The starting design is an 83-residue minibinder that lies against an RNA pseudouridylate synthase from Clostridia, touching it with its first two helices and a later loop.

Target sequence (possibly one domain of the enzyme): MIDQISAGKFRINVLYEDNHVLVVEKPANLPVQADSSGDMDLLNILKDYIGNKYQKPGNVYMGLVHRLDRPVGGVMVFARTSKAASRLSQAFATHEQDRHYWAVLQGELSGERTLEDTLLKDGSTGMVRVVSKNTPGGKHAKLTTTPLARRNGLTLTEVELFTGRSHQIRVQHAHAGYPLWGDARYGGGKPGQQIALWAVSLGFVHPTKKEPMEFTCRPPMIGAWRDFSDIIEEKIK

Starting design: MVDIFKFLDSVTEEEWEIIDNLASEVSIVKEEGLPAAKEVLKRELKNVDKEKMKLVLKELEELGIPILAESPFSIDELFKDVS

Structure prediction before any mutation:
Amino acid sequence: MIDQISAGKFRINVLYEDNHVLVVEKPANLPVQADSSGDMDLLNILKDYIGNKYQKPGNVYMGLVHRLDRPVGGVMVFARTSKAASRLSQAFATHEQDRHYWAVLQGELSGERTLEDTLLKDGSTGMVRVVSKNTPGGKHAKLTTTPLARRNGLTLTEVELFTGRSHQIRVQHAHAGYPLWGDARYGGGKPGQQIALWAVSLGFVHPTKKEPMEFTCRPPMIGAWRDFSDIIEEKIK
Amino acid sequence: MVDIFKFLDSVTEEEWEIIDNLASEVSIVKEEGLPAAKEVLKRELKNVDKEKMKLVLKELEELGIPILAESPFSIDELFKDVS
């Protein structure tokens, strides 16, 4: 961590910054981008941070090249220049980045699984469900989930995405019978619980230096994450 | 087929710097109106292929990377009669 941004109740760790990229740890429950709620958002917080730090006289550009859901935190990269935005967007569109999530599942998953489904988002409710392959509007979704540990009826799992559909990790695990702990929407939790899903690592090629970069962060030690604190501390330095 | 990224790979390092300078300078003068923004374009683009730069900006917009999104002017408005 090279800096920390304070914005209301949120604390945002800055992991790396140069003229082209900004890497941060998104906190839980902060939307990445402004929406109809009017709540503060990460993108505008980062624009203000850069504008103040470098005394920029005009509007500050900040490129959003990938997203995390509001309740999900973890490592994110932002582009500070048009060149960086173009090159990072290409990397995410072609899956030339290396992103790993950790999650805590309800149930004890014994081995690695590949989950491949067709997902349909209900426009009226925002809910996502698994549908038959030929359903109009359905989208292909694929991930692997690799259990790291099982304790007290829970599984700590590492997730690699091959596609990036709305609620994909949540709905595919729930459909397989292993809903995410704390996910009230898909049957893994109760209202008020914090979903146990975190973007723990991000790897990409720096858009101008052309060097591989990798960043990691730990899930917060709350809720079901506490059952796996020793493993988290050992594997994520 | 993603021919957009192949086209964007043709943009030189100097051209990228000009695009970022252009975005910054247009942002500074936006309240002065379109004629001031056009003078910025004339200055920043005087030694480059203006049609290529226009297309780069349009392709970035199509990718969801609207470099000039904070500007009240469209790309077409800014580039009209700038040569």
């Amino acid at each position: 961590m090279i800096d920390q941004i304070s914005a209301g109740k949120f604390r945002i760790n800055v992991l790396y910054e140069d003229n082209h990229v900004l890497v941060v740890e998104k906190p839980a429950n902060l939307p990445v981008q402004a929406d109809s709620s009017g709540d503060m958002d990460l993108l505008n917080i980062l624009k203000d941070y850069i504008g103040n730090k470098y005394q920029k006289p005009g509007n500050v550009y900040m490129g959003l090249v990938h997203r995390l859901d509001r309740p999900v935190g973890g490592v994110m990269v932002f582009a500070r220049t048009s060149k960086a935005a173009s090159r990072l967007s290409q990397a995410f569109a072609t899956h030339e980045q290396d992103r790993h999530y950790w999650a805590v599942l309800q149930g004890e998953l014994s081995g690695e699984r590949t989950l491949e489904d067709t997902l349909l988002k209900d426009g009226s409710t925002g809910m996502v469900r698994v549908v038959s392959k030929n359903t109009p509007g359905g989208k292909h979704a694929k991930l692997t989930t690799t259990p790291l540990a099982r304790r007290n009826g829970l599984t700590l799992t590492e997730v690699e995405l091959f596609t990036g559909r709305s609620h994909q990790i949540r709905v595919q695990h729930a459909h397989a019978g292993y809903p995410l702990w704390g996910d009230a929407r898909y049957g893994g939790g109760k209202p008020g619980q914090q979903i146990a899903l975190w973007a723990v690592s991000l790897g990409f090629v720096h858009p101008t230096k052309k060097e591989p970069m990798e960043f990691t962060c730990r899930p917060p030690m709350i809720g079901a994450w506490r059952d796996f604190s020793d493993i988290i501390e050992e594997k994520i330095k | 087929m993603v021919d957009i990224f192949k086209f964007l790979d043709s943009v030189t390092e100097e051209e990228w710097e000009i695009i970022d300078n252009l975005a910054s300078e247009v942002s500074i003068v936006k309240e002065e109106g379109l004629p001031a923004a056009k003078e910025v374009l004339k200055r920043e683009l005087k030694n480059v292929d203006k049609e290529k730069m226009k297309l780069v900006l349009k392709e970035l917009e199509e990718l969801g990377i609207p470099i000039l999104a904070e500007s009240p002017f469209s790309i077409d408005e800014l580039f009209k009669d700038v040569s």

All structures and binding effects described here are computed, and however plausible, none has been measured.

On the target's helical surface, the binder's Phe5 rests against Ser89, Gln90 and Ala93, and its Trp16 against Ser82, Lys83 and Ser86. The binder's Glu13 forms salt bridges with Lys83 and Arg87, while its Asp20 lies against Thr81 and hydrogen bonds to Ser82. Farther along the second helix, Ser27, Ile28 and Lys30 meet a target loop at Pro57 and Asn59. From the binder's own loop, Ile65 reaches the target's Ala85, Ile67 meets Tyr61 and Ser82, and Glu70 pairs with Lys47. Below, substituted residues always belong to the binder, and their partners to the target.

The first step puts asparagine in place of Glu13 and tyrosine in place of Ser24, and is predicted to improve binding. Asn13 trades the salt bridges for a hydrogen bond to Lys83. Tyr24 reaches Pro57, where serine had no lasting partner, although the binder's Ser27 loses a hydrogen bond to Asn59 and its Ile28 leaves Pro57. Neither substitution can be credited alone, and both are carried forward.

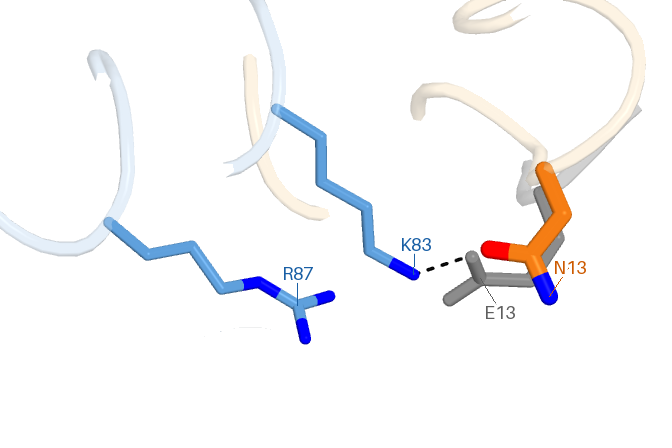
Asparagine in place of Glu13 near the target's Lys83 and Arg87, with the old side chain gray, the new one orange and target residues blue. Only one of the repeated predictions is pictured each time, with dashes for its possible hydrogen bonds; the text follows the consensus of the predictions, so the two can differ.

Leucine in place of Ile65, in the binder's loop, is expected to enhance affinity greatly. Isoleucine met Ala85, whereas leucine lies against Gly63 as well. The two are equal in size, but leucine branches farther from the backbone, which probably fits the surface these small residues leave open. Leu65 is kept.

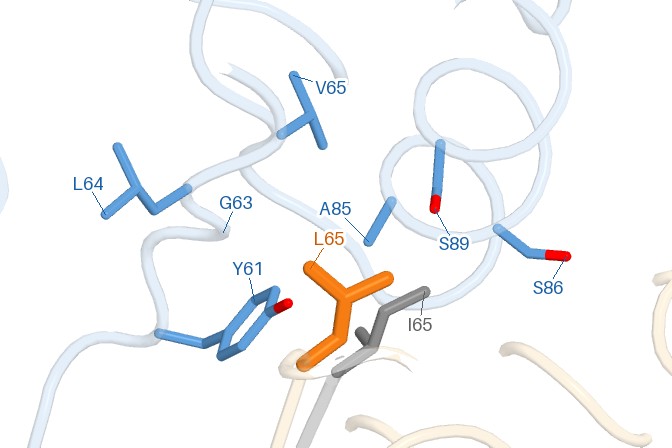
Leucine in place of Ile65, among target residues including Gly63 and Ala85.

With tyrosine in place of Phe5, in the first helix, binding is predicted to improve. The ring still covers Ser89, Gln90 and Ala93, and the residue now hydrogen bonds to the side chain and backbone of Ser89. A ring bearing a hydroxyl seems to suit this partly polar patch, and Tyr5 joins the best design so far.

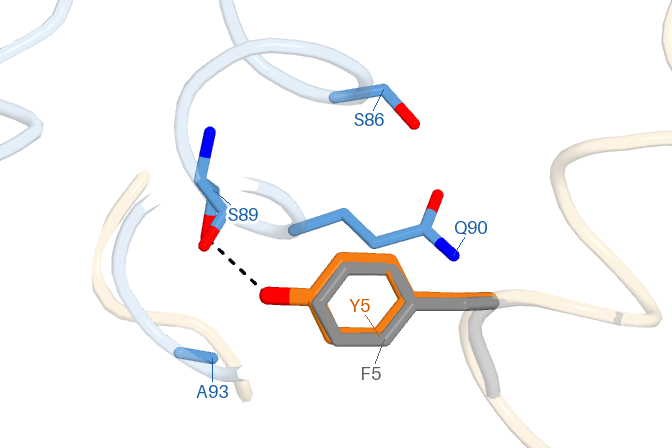
Tyrosine in place of Phe5, beside the target's Ser89, Gln90 and Ala93.

Arginine in place of Tyr5 is expected to reduce affinity sharply. It finds a salt bridge with Glu96 but gives up the tyrosine's contacts, and the binder settles differently, with its Leu65 drawn off Gly63. A charge pair apparently cannot replace the broad face of a ring here, so tyrosine stays.

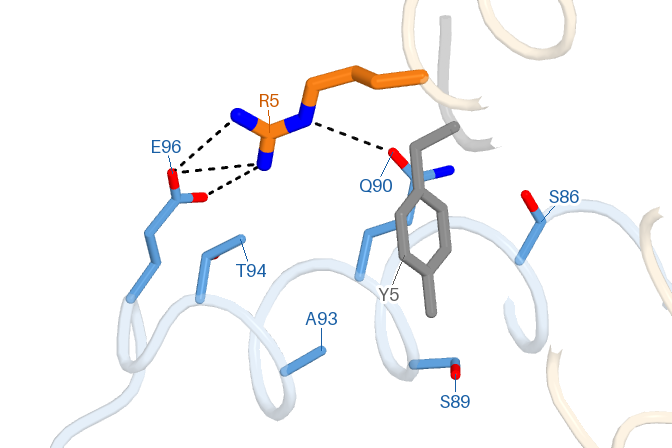
Arginine in place of Tyr5, with the target's Ser89, Gln90, Ala93 and Glu96.

The next step, proline in place of Ile67, is predicted to improve binding. Proline only grazes Tyr61 and Ser82, against which isoleucine rested, but the backbone of the binder's Leu65 gains a hydrogen bond to Tyr61. Because proline restricts backbone rotation, it may hold the loop in a shape that favors this bond. It is retained.

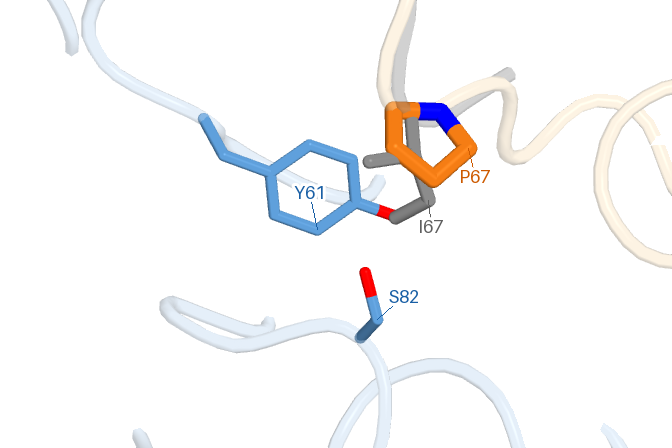
Proline in place of Ile67, near the target's Tyr61 and Ser82.

Aspartate in place of Asn13, together with serine in place of Pro66, is expected to enhance affinity. Where asparagine offered a hydrogen bond to Lys83, aspartate forms salt bridges with Lys83 and Arg87. Position 66 only brushes Tyr61 before and after, and the binder's Glu70 no longer leans on Asn59. The restored negative charge is the likelier cause, though it is not tested alone. Both substitutions enter the best design so far.

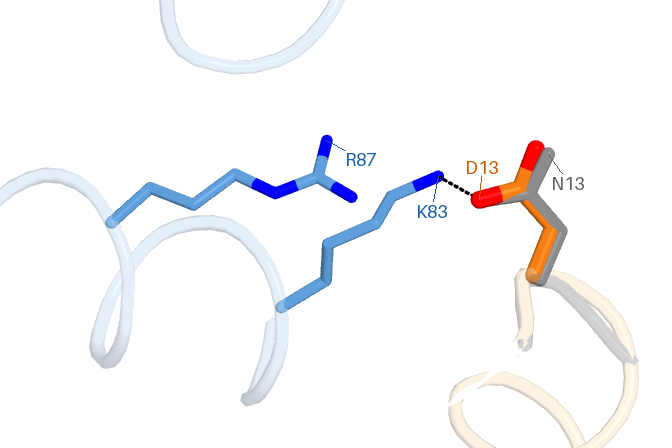
Aspartate in place of Asn13, facing the target's Lys83 and Arg87.

Combining threonine in place of Tyr5 with leucine in place of Asp20 is predicted to impair binding severely. The variant cannot be placed reliably on the target, so its contacts are unknown. Threonine lacks the ring that covered Ser89, Gln90 and Ala93, and leucine's side chain cannot hydrogen bond to Ser82. Either loss could be responsible, and the pair is discarded.

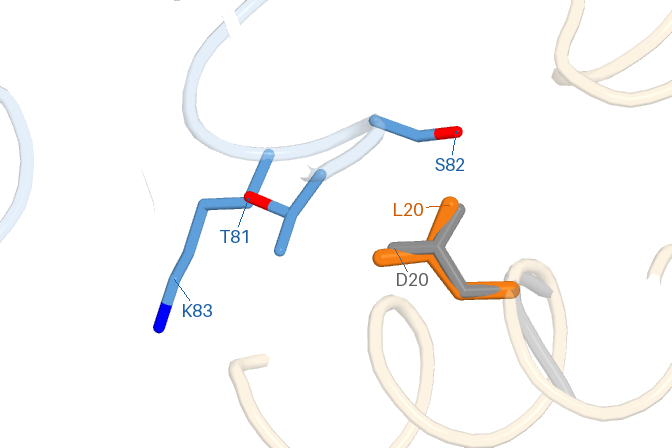
Leucine in place of Asp20 near the target's Thr81, Ser82 and Lys83, with the variant overlaid on the earlier design's pose.

Phenylalanine in place of Tyr5 leaves predicted binding about the same. The ring keeps its seat, while the hydrogen bond to Ser89 disappears, as does one between the binder's Glu70 and Asn59. Despite tyrosine's earlier advantage, the ring appears to matter more than the hydroxyl in this version of the binder. Tyr5 remains.

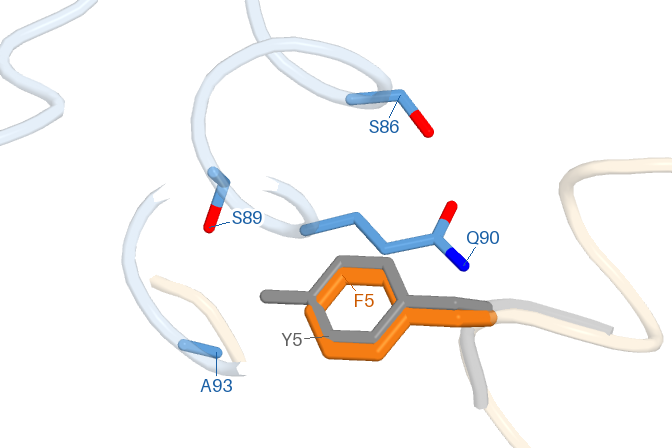
Phenylalanine in place of Tyr5, beside the target's Ser89, Gln90 and Ala93.

Expected affinity hardly changes with isoleucine in place of Tyr24. In the best design so far, this second-helix tyrosine lies against Gly58 and hydrogen bonds to its backbone. Isoleucine merely skims Pro57 and Asn59, and the binder's Ile28 also loses Gly58. These contacts seem to contribute little, and the substitution is not adopted.

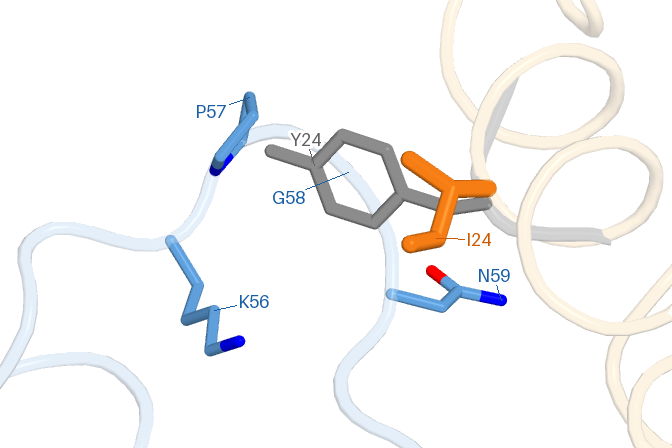
Isoleucine in place of Tyr24, by the target loop from Lys56 to Asn59.

A helical turn away, tyrosine in place of Ser27 is predicted to impair binding. The ring lies against Gly58 and Asn59, but serine's hydrogen bond to the Asn59 backbone is gone, and the binder's Tyr24 and Ile28 lose their packing against the target loop. The bulky ring probably keeps its neighbors from approaching, so serine is retained.

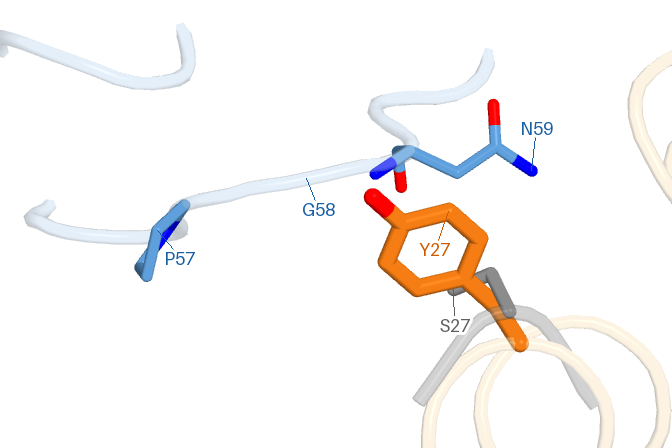
Tyrosine in place of Ser27, with the target's Pro57, Gly58 and Asn59.

Serine in place of Tyr24 has little effect on predicted binding. It makes no persistent contact, and Gly58 now meets the binder's Ser27 instead of its Tyr24 and Ile28. A large side chain seems unnecessary here, but with no gain, tyrosine stays.

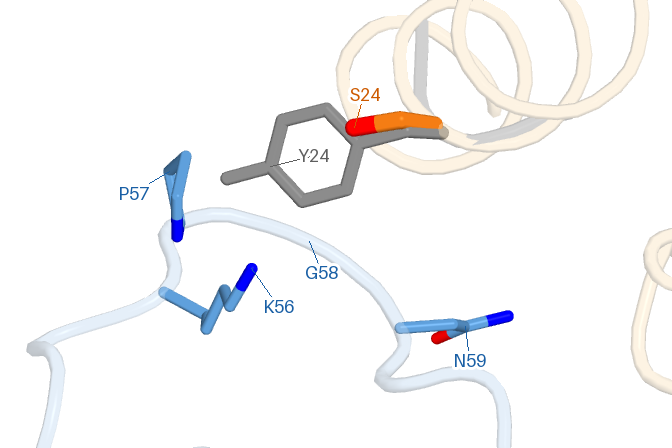
Serine in place of Tyr24, near the target's Pro57, Gly58 and Asn59.

Aspartate in place of Tyr24 is expected to leave affinity essentially unchanged. It gives up Gly58 and scarcely reaches Asn59. Elsewhere in the binder, Ile28 loses Gly58, and Lys30 takes over from Glu70 in hydrogen bonding to Asn59. The position appears to tolerate even a charge, and the best design so far stands.

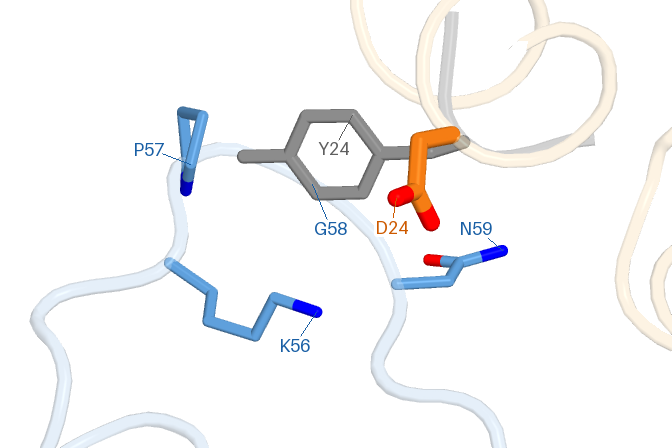
Aspartate in place of Tyr24, by the target loop from Lys56 to Asn59.

Arginine in place of Tyr5, now with threonine in place of Leu60, is predicted to impair binding. Arginine keeps only Gln90 among the tyrosine's partners. In the fourth helix, threonine loses leucine's faint contact with Ser82, while the binder's Asp13 settles against Lys83. Losing the ring is the probable cause, given arginine's earlier result, but Thr60 may contribute. Neither is kept.

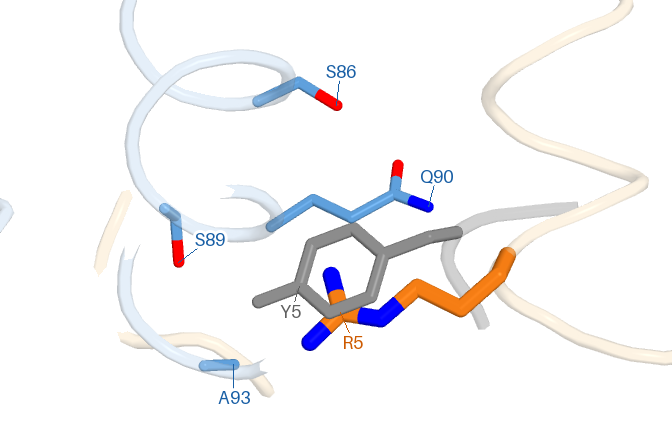
Arginine in place of Tyr5, near the target's Ser86, Ser89, Gln90 and Ala93.

Asparagine in place of Asp20 is expected to reduce affinity greatly. Aspartate lay against Thr81 and hydrogen bonded to the side chain and backbone of Ser82. With asparagine the binder repositions, so that residue 20 meets Ala85 and hydrogen bonds to Ser89, and Tyr24 and Ile28 lose their packing on the target loop. Since the two side chains are similar in size, the site probably needs the charged carboxylate, a strong hydrogen bond acceptor. Asp20 stays.

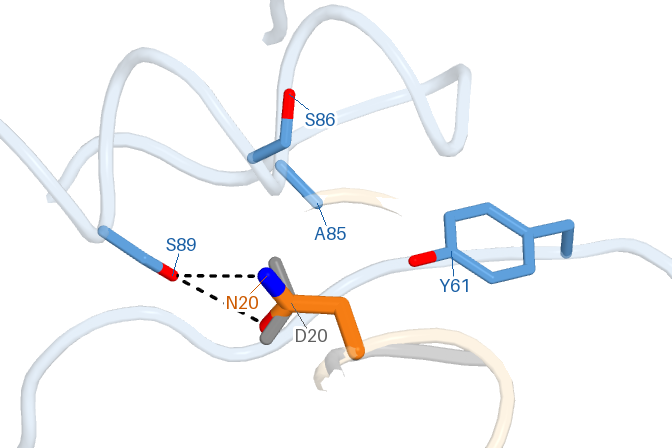
Asparagine in place of Asp20 near the target's Ala85 and Ser89, with the old binder overlaid on the new pose.

Asparagine in place of Asp9, paired with glycine in place of Glu70, makes little difference to predicted binding. Asn9, in the first helix, hydrogen bonds to Gln90, which aspartate hardly reached. Glycine gives up the salt bridge with Lys47 and the hydrogen bond to Asn59. The effects may cancel, or both may be small, and the pair is set aside.

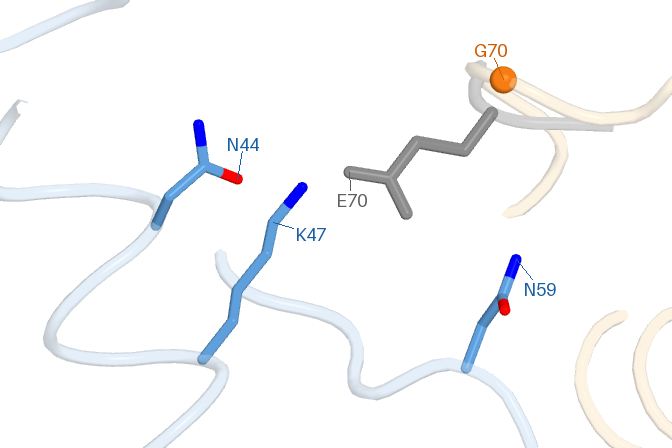
Glycine in place of Glu70, with the target's Asn44, Lys47 and Asn59.

With glycine in place of Leu65, affinity is expected to fall steeply. The backbone hydrogen bond to Tyr61 survives, but the packing against Gly63 and Ala85 vanishes, along with hydrogen bonds from the binder's Tyr5 to Ser89 and Glu70 to Asn59. The leucine side chain appears to anchor the loop, which glycine may also loosen. Leu65 is retained.

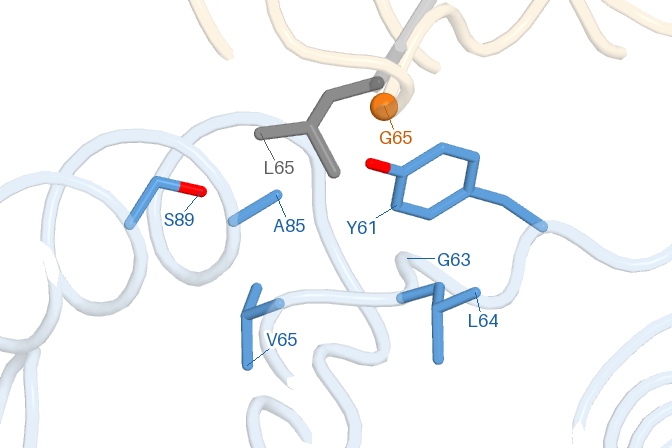
Glycine in place of Leu65, among the target's Tyr61, Gly63 and Ala85.

The best design overall comes from the sixth step and differs from the start by Tyr5, Asp13, Tyr24, Leu65, Ser66 and Pro67. It is predicted to bind far better, with a confidently modelled interface.

Final design: MVDIYKFLDSVTDEEWEIIDNLAYEVSIVKEEGLPAAKEVLKRELKNVDKEKMKLVLKELEELGLSPLAESPFSIDELFKDVS

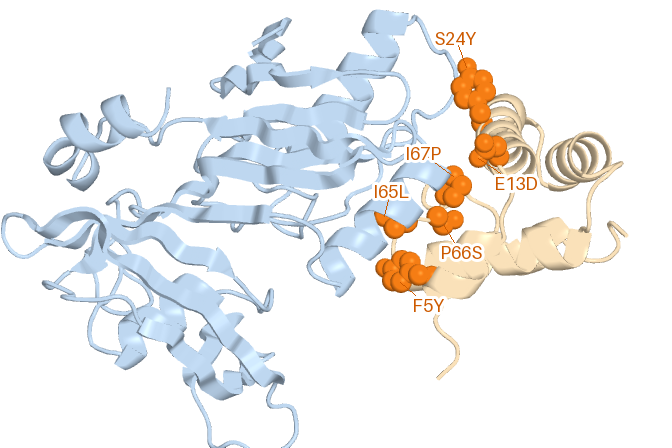
The final complex, with the target pale blue, the binder pale orange and side chains that differ from the start as orange spheres.

Against this target, the predictions favor a binder with an aromatic ring at position 5 over Ser89, Gln90 and Ala93, aspartate at 20 to bond with Ser82, and leucine at 65 against Gly63 and Ala85. They also favor proline at 67, a small polar residue at 27 beside Asn59 and, less certainly, an acid at 13 facing Lys83 and Arg87. The binder's Trp16 lies against Ser82, Lys83 and Ser86 but is never varied, while position 24 accepts very different side chains. The changes they weigh against are arginine at 5, loss of the carboxylate at 20, a bulky ring at 27 and removal of the side chain at 65.